The starting design is a nanobody (VHH) directed against a bacterial UBP-type domain-containing protein.

Target sequence, possibly one domain of the protein: MEDKNTYCEHLAGDQFKTTRTKVCEECVKTGSTWNHLRLCQTCGTVLCCNASPNRHAQKHFEATGHPVVTSILPKPWSKFAWCYVDKVKRLLKQSNNSNINKPKKENL

Starting nanobody: QVQLVETGGGLVQPGGSLRLSCTASGYIDEFTIMNWVRQAPGKGLEWLSGILAHDGDTWYVDSVKGRFTISRDNAKNTLYLQMNSLQPDDTAVYFCARGELTDGPEYRIAYWGQGTQVTVSS

All structures and binding effects here are computational predictions, with no experimental measurements behind them. Residues are numbered sequentially along each chain, not by an antibody scheme.

All three binding loops meet the target. CDR1 lies against the target's W77 and its K89 to L91 strand, while CDR2 reaches target P76, K79 and L91. CDR3 covers the target's aromatic W77, F80 and W82 and forms salt bridges with its R38 and K89. Each mutant is made from, and compared with, the best design so far, called the template.

## Position 106

The mutation is E to P at position 106, in CDR3. The glutamate forms a salt bridge with target R38, touches C49 and A51, and hydrogen-bonds to the N50 backbone. Predicted affinity falls sharply, and no reliable binding pose emerges. Proline removes the charge and restricts the backbone, and either could be responsible.

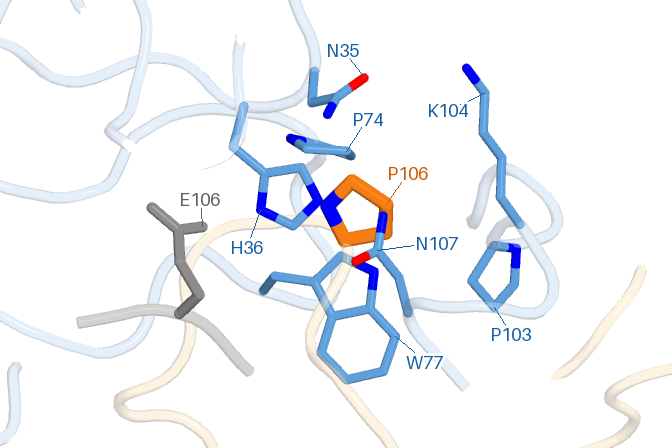
E to P at position 106, overlaid on the template's pose, with the old side chain gray, the new one orange and target residues including N35, H36 and W77 blue. Dashes in these pictures mark polar contacts in a single prediction; the text goes by what most predictions agree on, which may be fewer bonds.

## Position 99

G to A at position 99 changes a CDR3 residue that has no steady target contact. This mutant is predicted to bind better and becomes the template. The added methyl group rests on target W77, probably filling a small gap, and binder L52 gains contact with target L91.

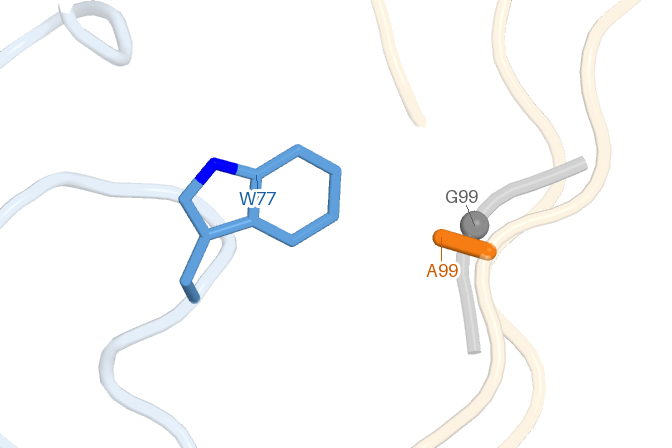
G to A at position 99, beside target W77.

## Position 59

In CDR2, W to Y at position 59 replaces a ring lying against target K75, P76 and K79. Computed binding is about level, so the template keeps tryptophan. Tyrosine retains P76 and K79 and hydrogen-bonds to the latter, which may offset losing K75.

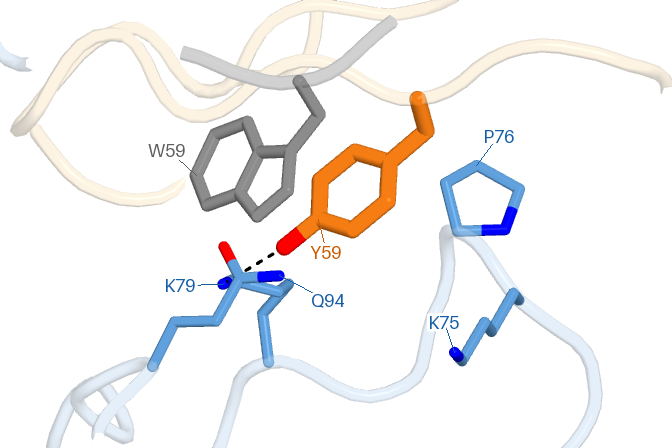
W to Y at position 59, with target K75, P76 and K79.

## Positions 31 and 107

This mutant combines F to W at position 31 with Y to V at position 107. In CDR1, F31 lies along target K89, R90 and L91; in CDR3, Y107 meets target W77 and F80. The modelled interface deteriorates severely, leaving no dependable pose. Crowding at 31 and loss of the ring at 107 are both plausible causes.

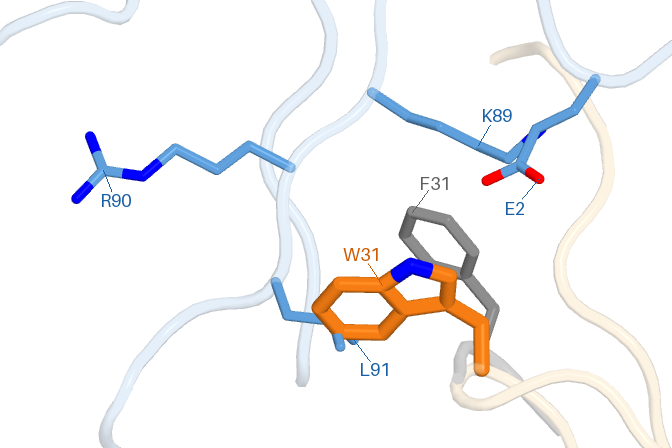
F to W at position 31, overlaid on the template's pose near target K89, R90 and L91.

## Positions 106 and 107

E to Q at position 106 alters the partner of target R38, and Y to I at position 107 replaces the ring against target W77 and F80. Computed binding goes far down. In a shifted pose, isoleucine still touches both aromatics, but glutamine keeps only its contact with target A51. The lost salt bridge and hydrogen bonds are likely contributors, although neither mutation is isolated.

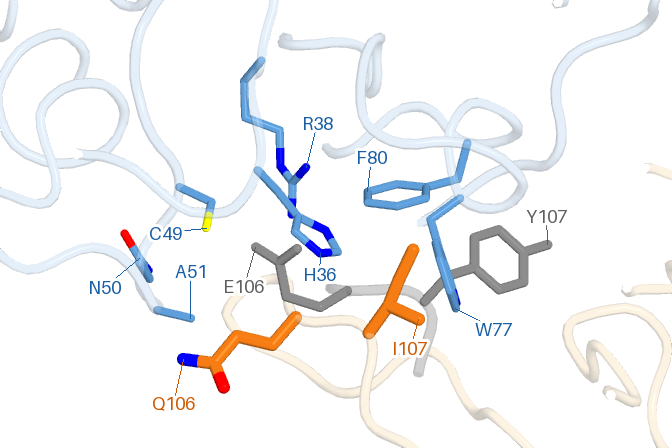
E to Q at position 106 and Y to I at position 107, with target R38, N50, A51, W77 and F80.

## Position 52

L to N at position 52 changes a CDR2 residue resting on target L91. Predicted affinity rises, and the mutation is carried forward. Asparagine hydrogen-bonds to target S78, and the nanobody shifts so that its D103 and the backbone of its L101 and T102 engage target K89. A small polar side chain seems to suit the target loop around S78.

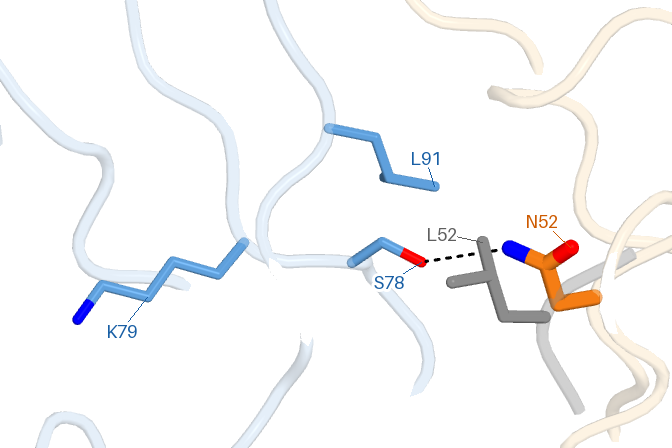
L to N at position 52, with target S78, K79 and L91.

## Position 105

The mutation is P to S at position 105. This CDR3 proline sits against target F80 and W82, and its backbone hydrogen-bonds to R38. The mutant is predicted to bind much worse. The pose moves, and serine keeps R38 and W82 but loses F80, suggesting that a hydroxyl is a poor match for this aromatic patch.

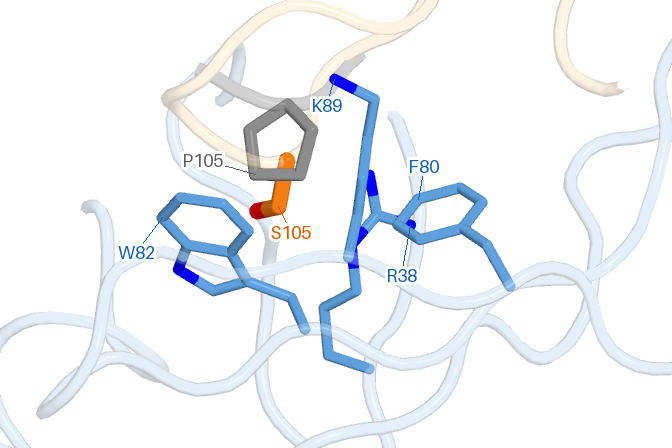
P to S at position 105, with target R38, F80 and W82.

## Position 107

Y to K at position 107 replaces a ring that now contacts target L73, W77, S78 and F80. Predicted affinity falls steeply, and the nanobody cannot be placed with confidence. A flexible, charged chain probably cannot stand in for a ring on this largely hydrophobic surface.

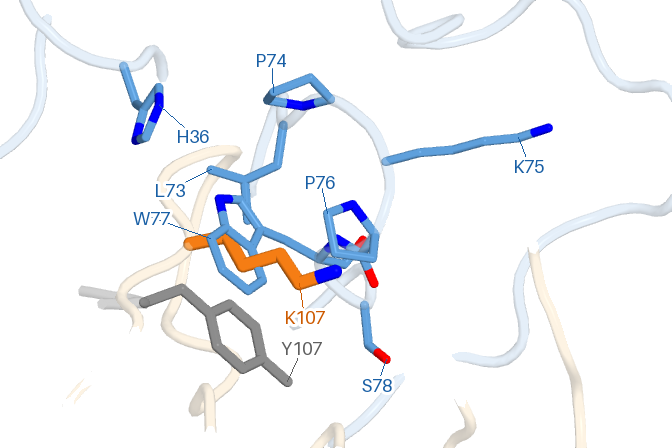
Y to K at position 107, overlaid on the template's pose near target L73, W77 and S78.

## Position 31

F to M at position 31 changes the residue lying along target K89, R90 and L91. Computed binding goes down heavily, with no trustworthy pose. Methionine is also hydrophobic, so the flat shape of phenylalanine appears to matter against this strand.

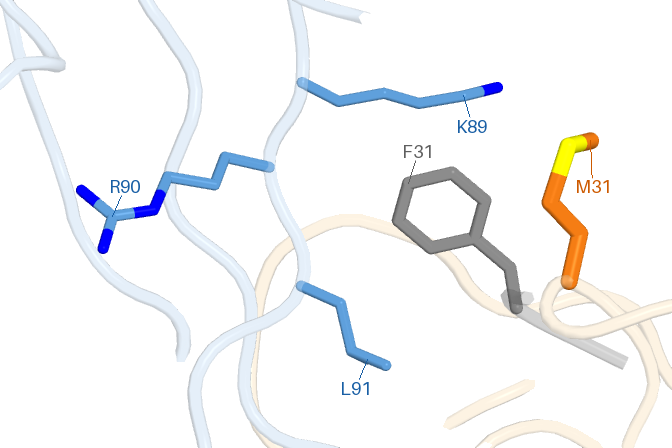
F to M at position 31, overlaid on the template's pose near target K89, R90 and L91.

## Positions 30 and 107

Here E to Y at position 30 accompanies Y to F at position 107. The CDR1 glutamate touches target L91, and the tyrosine touches target L73, W77, S78 and F80. The pair is predicted to bind far worse. With no reliable pose, contacts cannot tell us whether the new ring at 30, the missing hydroxyl at 107 or both are responsible.

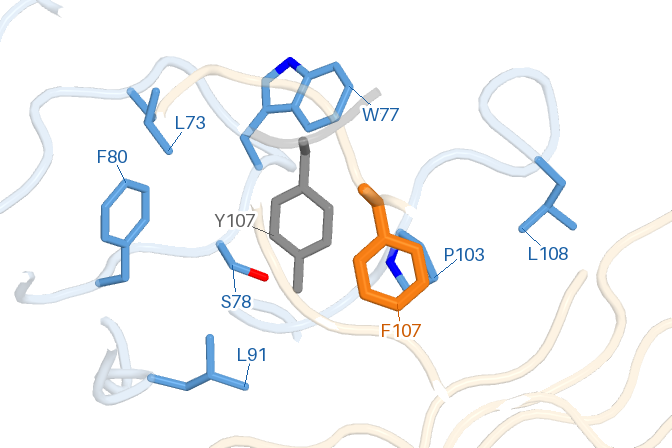
Y to F at position 107, with target L73, W77, S78 and F80.

## Position 102

T to E at position 102 affects a CDR3 residue whose backbone hydrogen-bonds to target K89. Predicted affinity is essentially unchanged, and threonine stays. The pose shifts, glutamate finds no steady partner, and binder L101 and D103 lose their polar links to K89. Those links may therefore contribute little.

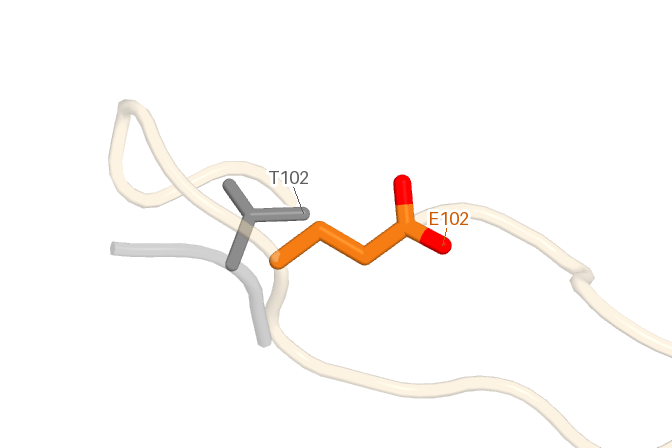
T to E at position 102, with no target residue close enough to draw.

## Position 59 again

W to R at position 59 replaces the ring now against target K75 and P76. Computed binding holds about steady, and the template is unchanged. In a shifted pose, arginine hydrogen-bonds to the backbone of both residues and touches target W77, apparently trading one kind of contact for another.

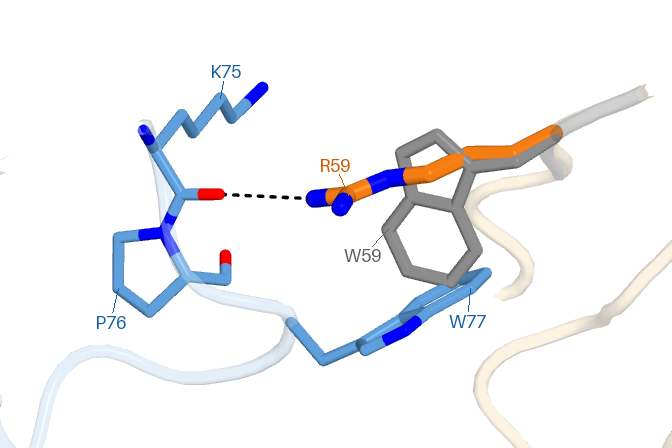
W to R at position 59, with the template overlaid on the new pose near target K75, P76 and W77.

## Positions 103 and 107

D to S at position 103 changes the salt-bridge partner of target K89, while Y to N at position 107 changes the ring against target L73, W77, S78 and F80. The modelled interface deteriorates greatly, and no convincing pose remains. Losing the ring is a reasonable suspect given the lysine mutant, but the serine may contribute too.

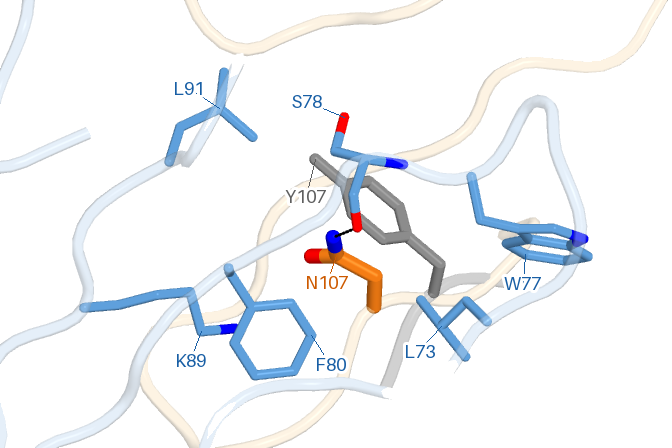
Y to N at position 107, with target L73, W77, S78 and F80.

## Position 33

In CDR1, I to V at position 33 shortens a side chain touching target P76 and W77. Computed binding goes up, making this the template. Valine keeps both contacts while the nanobody resettles: the binder's E30 backbone hydrogen-bonds to target S78, its N52 bonds to the target's P76 backbone, and its backbone bonds to target K89 are lost. The smaller residue may let the target loop fit more closely.

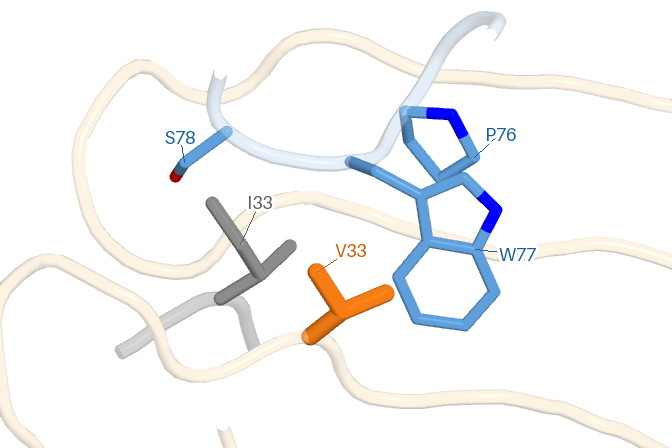
I to V at position 33, with target P76, W77 and S78.

## Position 52 again

N to F at position 52 replaces the asparagine that hydrogen-bonds to target S78 and the P76 backbone. Predicted affinity falls, so asparagine stays. Phenylalanine lies against target K79 and L91 instead, and the pose shifts. New salt bridges from binder D55 and D57 to K79 apparently do not make up for the lost hydrogen bonds.

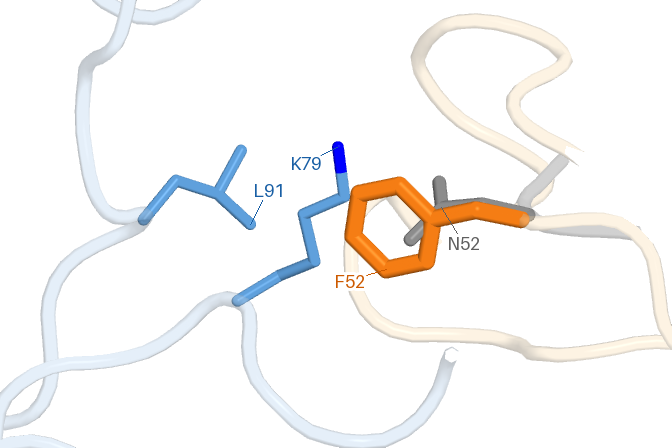
N to F at position 52, with the template overlaid on the new pose near target K79 and L91.

## Positions 28 and 105

This mutant pairs I to P at position 28 with P to A at position 105. The CDR1 isoleucine has no steady target contact, whereas the proline meets target R38, F80 and W82. The modelled interface improves, and both mutations enter the template. Alanine preserves the contacts at 105, P28 makes no steady contact, and binder E106 loses target A51. The contacts do not explain the gain, and neither mutation can be credited alone.

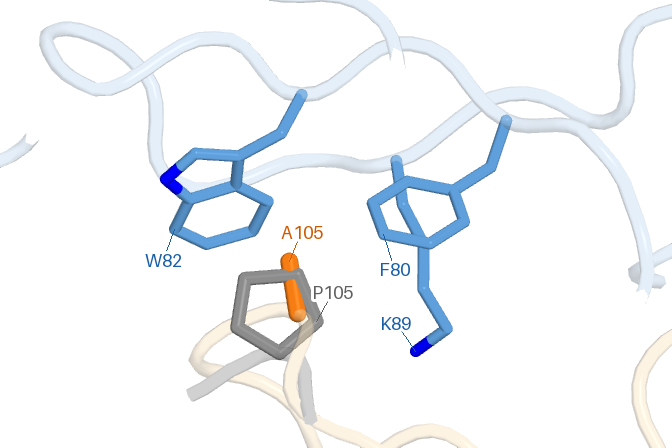
P to A at position 105, with target F80, W82 and K89.

## Positions 58 and 105

T to S at position 58 comes with A to G at position 105. The CDR2 threonine only grazes target K75 and P76, while the alanine sits on target F80 and W82 and bonds through its backbone to R38. The mutant is predicted to bind far worse and is set aside. In the shifted pose, serine merely brushes target P103, and glycine scarcely reaches the alanine's partners. Lost packing and a looser CDR3 are likely causes, though an effect of the serine cannot be excluded.

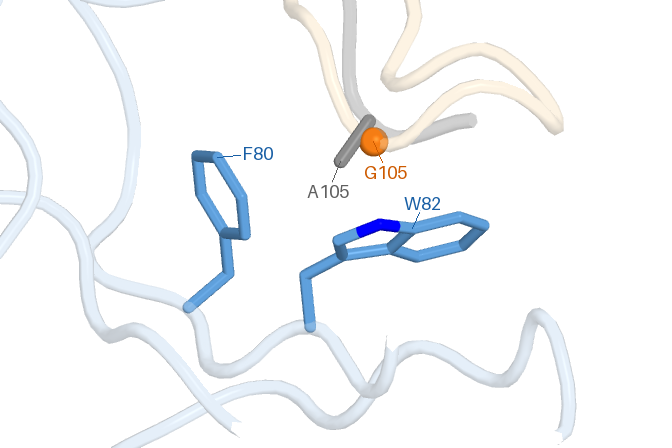
A to G at position 105, with target F80 and W82.

## What the target asks of a binder

The best design overall carries P28, V33, N52, A99 and A105. It is predicted to bind far better than the start, with a confidently modelled interface.

Its sequence: QVQLVETGGGLVQPGGSLRLSCTASGYPDEFTVMNWVRQAPGKGLEWLSGINAHDGDTWYVDSVKGRFTISRDNAKNTLYLQMNSLQPDDTAVYFCARAELTDGAEYRIAYWGQGTQVTVSS

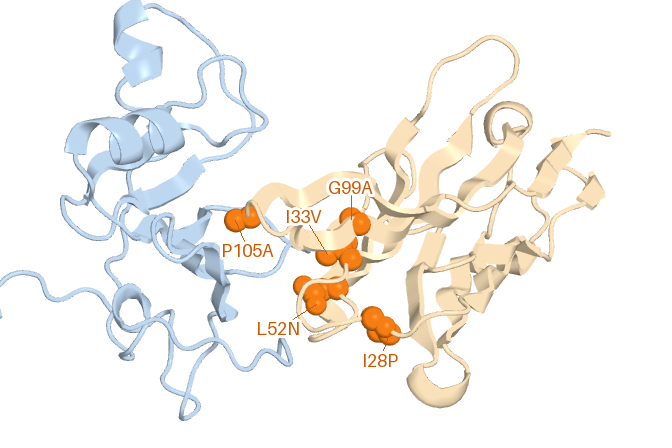
The final complex, with the target pale blue, the binder pale orange and side chains that differ from the start as orange spheres.

The predictions favor an interface built on binder F31, E106 and Y107: a phenyl ring along the target's K89 to L91 strand, an acid paired with target R38, and a tyrosine against target L73 and W77 that also hydrogen-bonds to S78. Every mutant altering any of them is predicted to bind far worse, though several carry two mutations.

Around these, the predictions favor small nonpolar side chains on the target's rings, with valine at 33 against P76 and W77, alanine at 99 against W77, and alanine or proline at 105 against F80 and W82. At binder position 52, a hydrogen-bonding asparagine is preferred to leucine or phenylalanine, while positions 59 and 102 tolerate the substitutions tried. The changes to avoid are replacing the rings at 31 and 107, removing the charge at 106, adding hydrophobic bulk at 52, and placing serine, or probably glycine, at 105.